Q: What is the target, and where does the design start?

A: The target is the toxin CcdB from Marivita: MARQFDVYRTTNDTYVLVLQSDTFDSLATRVVARLVPDDWPDPPLKNLSPKLALGDISLRVQMTQMATLTRQELGTYIGSAAHQRDEIIRATDLLLTDY

The starting design is an 88-residue helical minibinder: GVSARELGEQMLEAVARIAERERPRTREDRELQQKFLALAVALGNDEGEDRAERRFRRNPRLRRFLRQAARYAERAGFPELARALREL

Modelled complex:
């Protein structure tokens, strides 16, 4: 079961953050954003790259790198970033208004 | 008219069907898909029609964004969704 703000390690060995609202849980797919290590060489877009803390792991959200994955493609559950819900939603809203 | 939540659901269903069949071919198509997904996420997070309407009324860039999402939906074979997006 993939809930909003869950973090997965996909079958392609990438980390992703589930952005799709739980109200659509019957759908076969989930909209996700790619996560990268905090030291990723590509510069983050201002205000669109929230930092997520998942235990000892520090990741950044690439809000411009969204994809639709099946439940099979999501792979392994890593944890939840639900405690950072407001920061994540703010970043998605900024994508619509600033870009 | 449809509600913002219903529109978001229709967008997510459309993307799921598209993802089964094709990937974006050009940078422009990829950028358009990204805007479409971002909008679907945002509409799914809205808890009421007033919030969505307030956003679109206050931001001309967001209205252009809606037209781009409608173009994507129409090219992908979802003309009813395209019309709904243009009318929001």
């Amino acid at each position: 079961m993939a809930r909003q703000f869950d973090v997965y390690r996909t079958t392609n060995d990438t980390y992703v953050l589930v952005l799709q609202s739980d109200t659509f849980d019957s759908l076969a797919t989930r909209v996700v954003a790619r996560l990268v290590p905090d030291d990723w060489p590509d510069p983050p877009l201002k205000n669109l790259s929230p930092k997520l803390a998942l235990g000892d792991i520090s990741l950044r959200v690439q809000m411009t790198q969204m994809a639709t994955l099946t439940r099979q493609e999501l792979g392994t559950y890593i944890g939840s970033a639900a405690h950072q819900r407001d920061e994540i939603i703010r970043a998605t809203d900024l994508l619509l208004t600033d870009y | 008219g449809v509600s913002a939540r219903e529109l978001g659901e229709q967008m997510l269903e459309a993307v799921a069907r598209i993802a089964e069949r094709e990937r974006p071919r050009t940078r422009e198509d990829r950028e358009l898909q990204q805007k479409f997904l971002a909008l679907a996420v945002a509409l799914g997070n809205d808890e009421g029609e007033d919030r969505a309407e307030r956003r679109f009324r206050r931001n001309p860039r967001l209205r252009r964004f809606l037209r781009q999402a409608a173009r994507y939906a129409e090219r992908a074979g979802f003309p009813e969704l395209a019309r709904a997006l243009r009318e929001l």

All structures and binding outcomes here are computational estimates, and none has been measured.

Q: How does the binder sit?

A: Helix 1 lies across target F24, L27 and T29. Helix 2 sets L37, A38, V41 and A42 against a hydrophobic surface that includes target L19, V31, M66, L95 and L96. Loop residue N45 hydrogen-bonds to target Q4, helix 3 reaches target D93, and helix 4 covers target L96. Each variant is made from the parent sequence, the best design so far.

Q: Is complex formation favoured or disfavoured by Q34R with R55I?

A: Disfavoured, the predictions say. In helix 2, arginine loses Q34's hydrogen bond to the target M66 backbone. In helix 3, isoleucine cannot replace R55's salt bridge to target D93. Either loss could matter.

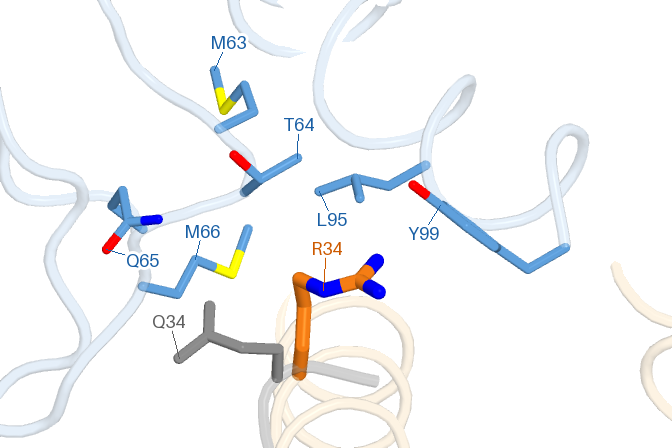
Q34R near target T64, M66 and L95, with the old side chain gray, the new one orange and target residues blue. Only one of the repeated predictions is pictured each time, with dashes for its possible hydrogen bonds; some don't hold up in repeat predictions, and the text doesn't count them.

Q: Do E9D and A16L leave affinity intact?

A: No, predicted affinity drops sharply. D9 still meets target F24, and L16 reaches target T68 as well as T29, but helix 1 loses packing against target T23 and L27. The changes may shift how it sits.

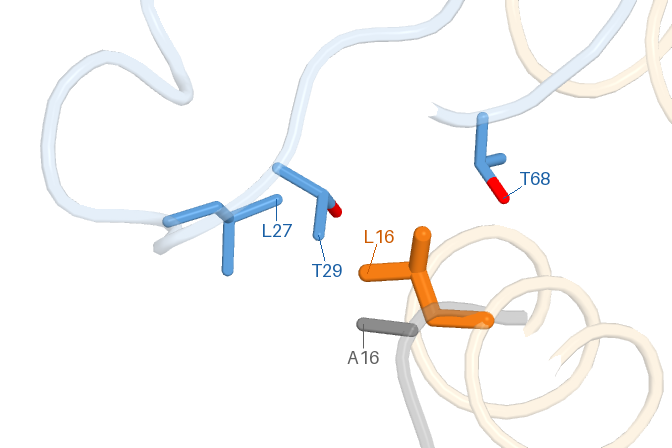
A16L near target L27, T29 and T68.

Q: Quick check on Q34R with V41L: gain, loss or wash?

A: A large predicted loss. The hydrogen bond to target M66 disappears again. L41 touches target L19 and V31 just as valine does, so its extra bulk finds no new partner.

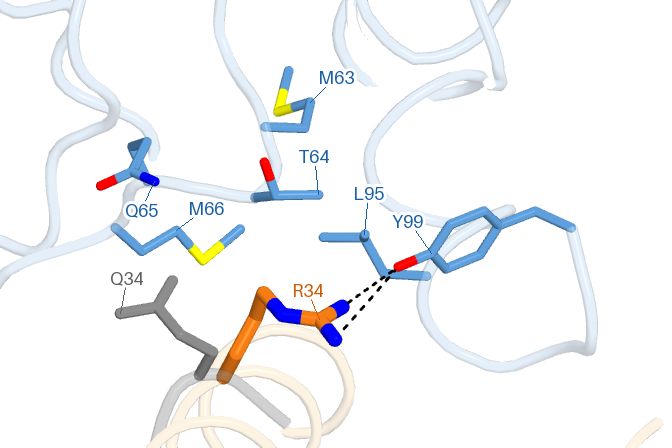
Q34R near target T64, Q65 and M66.

Q: Is the variant with A16L, L37F and V41L a weaker or stronger partner?

A: Weaker, as modelled. All three positions keep their partners, and F37 adds target T68. The contacts don't explain the decline, though larger side chains may fit less comfortably.

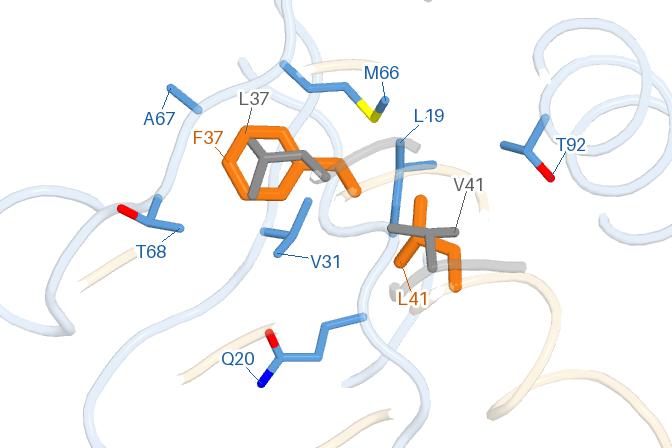
L37F and V41L near target L19, V31, M66 and T68.

Q: Are R5Q, Q34W and A38W together deleterious to binding?

A: Yes, they are predicted to be. Q5 gives up R5's hydrogen bond to target T23. The tryptophans bond to the backbone at target M63 and T92, but the bond to target M66 goes, and binder F65 leaves target L96.

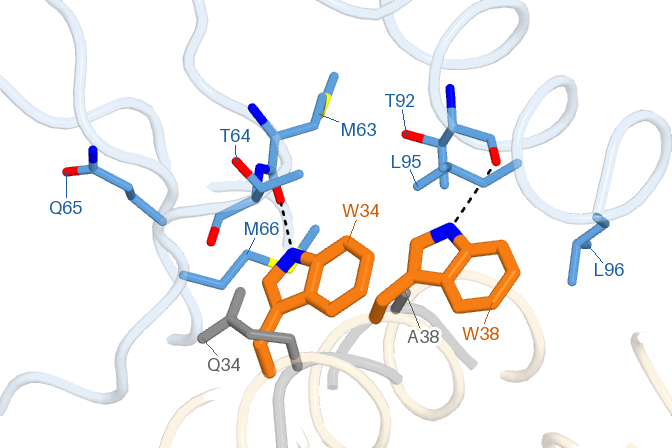
A38W and Q34W near target M63, M66, T92 and L95.

Q: Does N45I favour or disfavour the complex?

A: It is computed to disfavour it strongly. Isoleucine still rests against target I89, but its side chain cannot hydrogen-bond to target Q4. This single change suggests that the polar link matters.

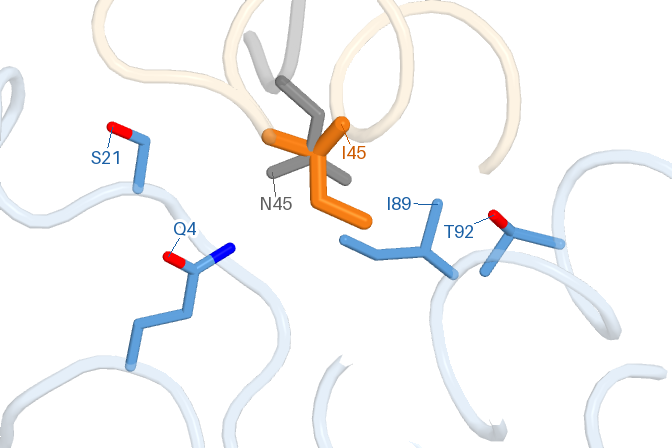
N45I near target Q4 and I89.

Q: Does F65V leave affinity unchanged?

A: No, predicted affinity increases, and V65 enters the parent sequence. This smaller helix 4 residue still touches target L96, while binder K35 gains a hydrogen bond to the target Y99 backbone and binder R61 meets target T97. Removing the ring may let the surfaces settle together.

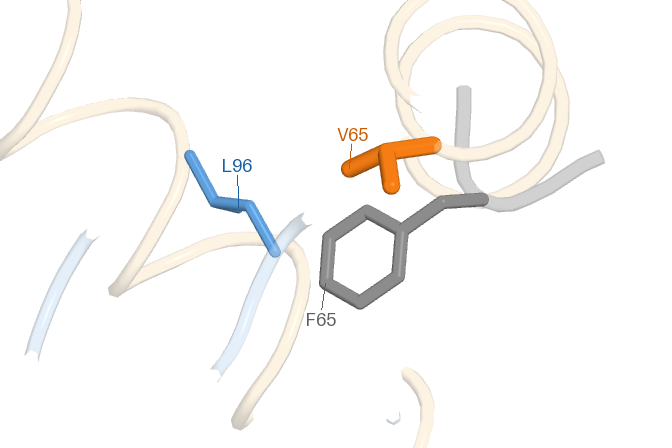
F65V beside target L96.

Q: E9R, R30Q and A42I: gain, loss or wash?

A: A predicted loss. R9 stays on target F24, and position 30 has no lasting contact either way. I42 nestles against target T92, D93 and L96, a patch alanine hardly reaches. However, binder K35 loses its bond to target Y99 and binder N45 leaves target I89, perhaps outweighing that packing.

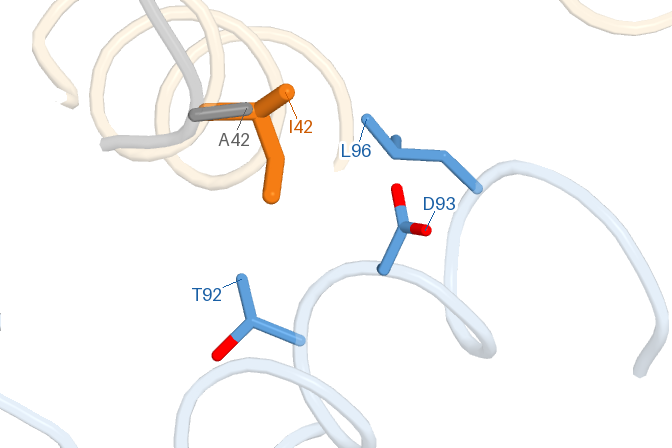
A42I near target T92, D93 and L96.

Q: Does N45T make a weaker or stronger partner?

A: Weaker, by prediction. Threonine loses target Q4 and I89 and only grazes target S21 and F24. The backbone of neighbouring binder G44 also loses its hydrogen bond to target S21, suggesting a displaced loop.

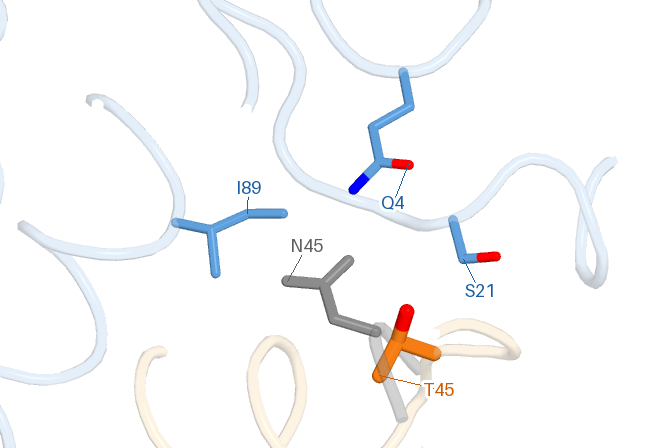
N45T near target Q4, S21 and I89.

Q: Is combining L37V, V41W and N45F deleterious?

A: Yes, severely so in the predictions. No reliable bound arrangement emerges, so new contacts cannot be described. Plausibly, tryptophan crowds target L19 and V31, valine underfills L37's place, and phenylalanine forfeits the bond to target Q4.

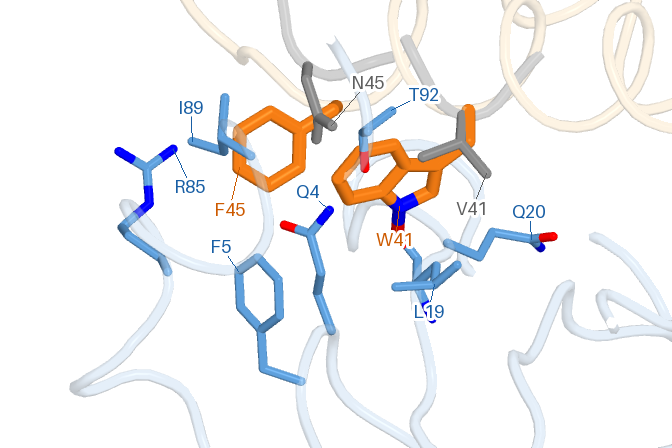
V41W and N45F with target Q4, L19, I89 and T92.

Q: Is complex formation favoured or disfavoured by E9R with R61K?

A: Neither; predicted binding is about the same, and the parent sequence stays. R9 keeps target F24. K61 still touches target T97 but lacks arginine's hydrogen bond to that backbone and its salt bridge to target D98, so those links seem dispensable in this pairing.

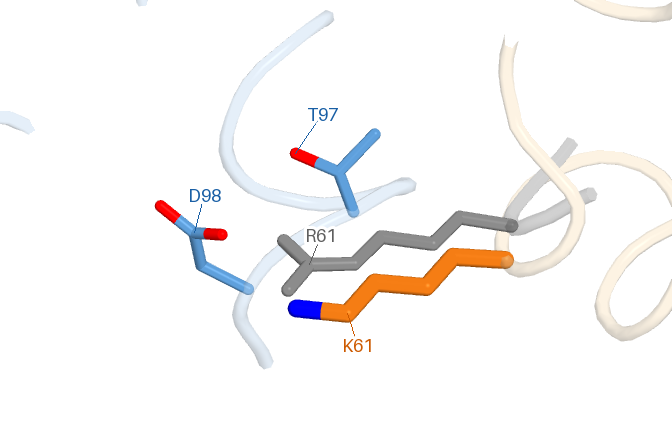
R61K near target T97 and D98.

Q: Is affinity intact after A40M and R61Y?

A: No, computed affinity falls steeply. M40, in helix 2, reaches target V31, while Y61 lies against target T97 and D98 without arginine's polar links. Binder K35 loses its bond to target Y99, and binder A38 leaves target M66. Either bulky replacement could be unseating helix 2.

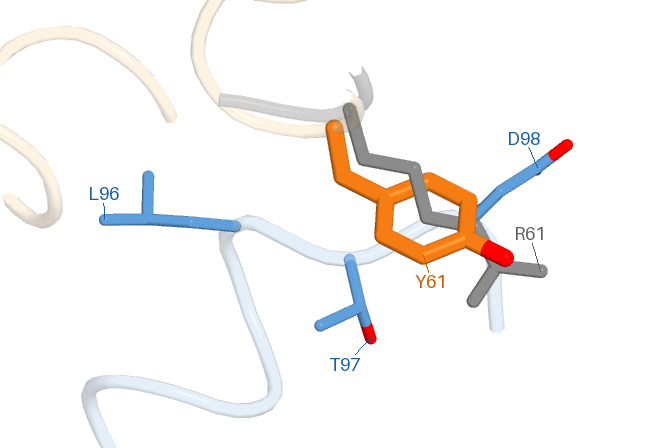
R61Y near target L96, T97 and D98.

Q: Gain, loss or wash for G8A, N45T and G48D?

A: A predicted gain, and all three join the parent sequence. A8 gives helix 1 a methyl group against target F24, and binder R5 regains packing on target T23. T45 here holds both target Q4 and I89, while loop residue D48 makes no stable contact. Since N45T alone fares worse, its companions seem to matter, perhaps because replacing flexible glycines steadies the helix or loop.

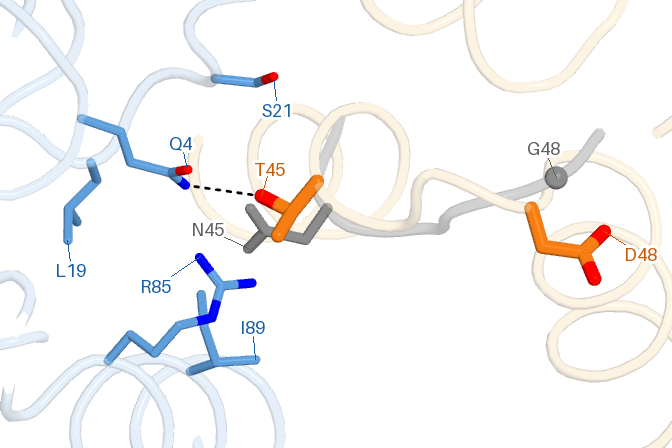
N45T and G48D with target Q4, S21, R85 and I89.

Q: Is the variant with E9R and A42I a weaker or stronger partner?

A: Stronger, as modelled, and both changes are kept. R9 remains on target F24, I42 fills the space by target T92, D93 and L96, and binder L39 picks up target L96. This time binder K35 and position 45 keep their contacts. The contrast with the earlier variant could reflect the updated parent sequence or the absence of R30Q.

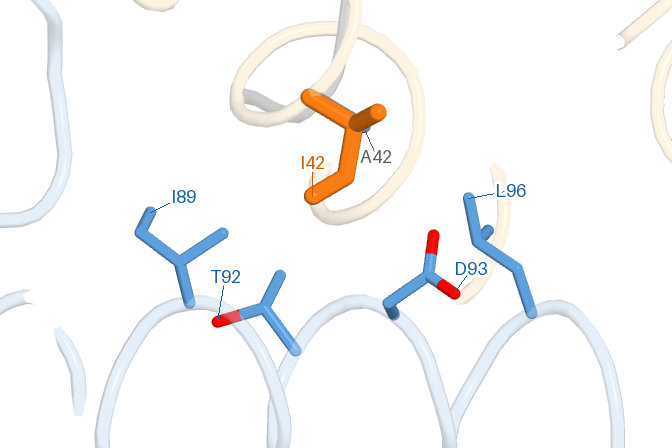
A42I near target I89, T92, D93 and L96.

Q: Are R55L and L62H deleterious to binding?

A: Yes, according to the predictions. L55 abandons the salt bridge to target D93. In helix 4, H62 trades packing on target T97 for a hydrogen bond to that same aspartate, which may be a poor substitute for a charge pair.

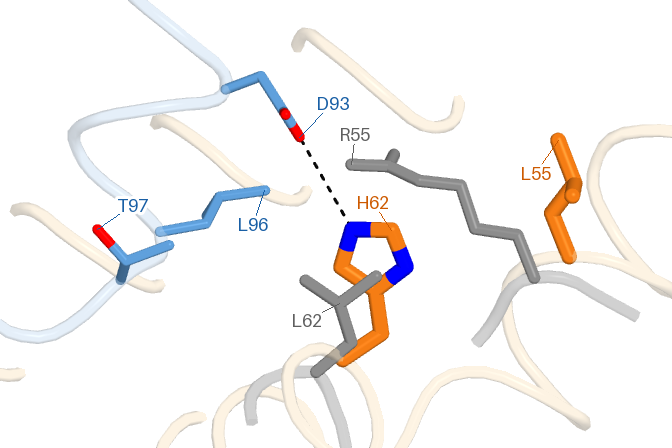
L62H and R55L near target D93, L96 and T97.

Q: Do Q10A, L43W and L62Y favour or disfavour the complex?

A: They are predicted to disfavour it heavily. Y62 keeps target T97 and adds target L96 and a hydrogen bond to target D93, while positions 10 and 43 have no persistent target contact before or after. The contacts don't account for this result; the binder's own packing may suffer.

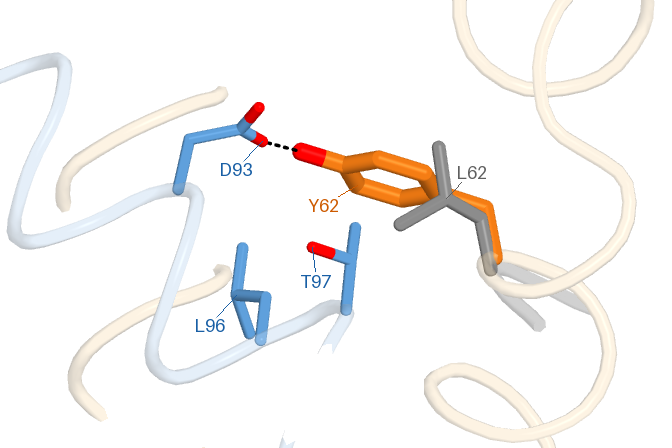
L62Y near target D93, L96 and T97.

Q: Do E22G and E31V leave affinity intact?

A: Yes, expected affinity is about the same, and neither change is adopted. Loop position 22 still has no lasting contact. Binder V31, in helix 2, newly touches target Y99 without evident net benefit.

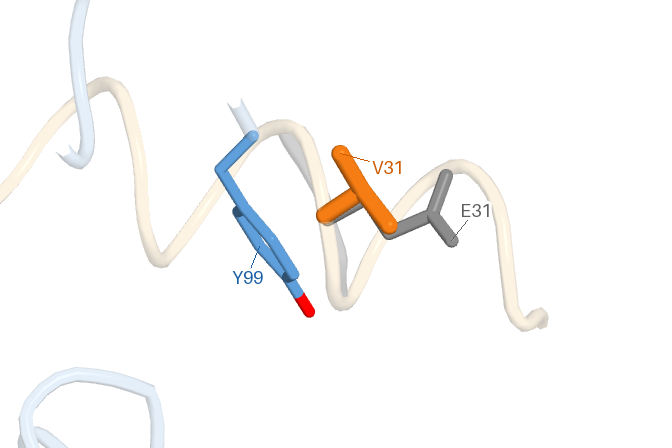
E31V beside target Y99.

Q: Which design comes out best overall?

A: The one carrying G8A, E9R, A42I, N45T, G48D and F65V. Its interface is confidently modelled, and it is predicted to bind far better than the start: GVSARELARQMLEAVARIAERERPRTREDRELQQKFLALAVILGTDEDEDRAERRFRRNPRLRRVLRQAARYAERAGFPELARALREL

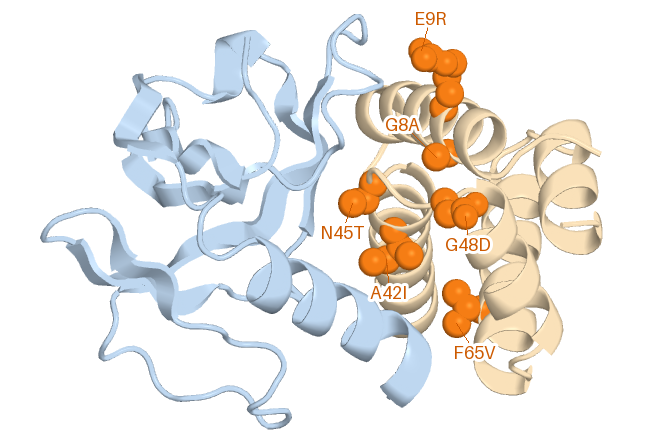
The final complex, with the target pale blue, the binder pale orange and side chains that differ from the start as orange spheres.

Q: So what does this target want from a binder?

A: The predictions favour closely fitted aliphatic side chains along helix 2: L37, A38, V41 and, in the right background, I42, against target L19, V31, M66, T92, L95 and L96. Binder A8 and L12 cover target F24, and compact V65 suits target L96 better than phenylalanine does.

Around that patch, they favour polar links: binder Q34 and K35 to the backbone of target M66 and Y99, a positive R55 to target D93, and a small polar residue at 45 placed to reach target Q4. Position 9 accepts either charge.

The things to avoid are a hydrophobic residue at 45, giving up Q34 or R55, and added bulk at 16, 37, 38, 40 or 41, although all but the first rest on combined changes. Every variant that introduces an aromatic ring is predicted to bind worse, even when it gains contacts.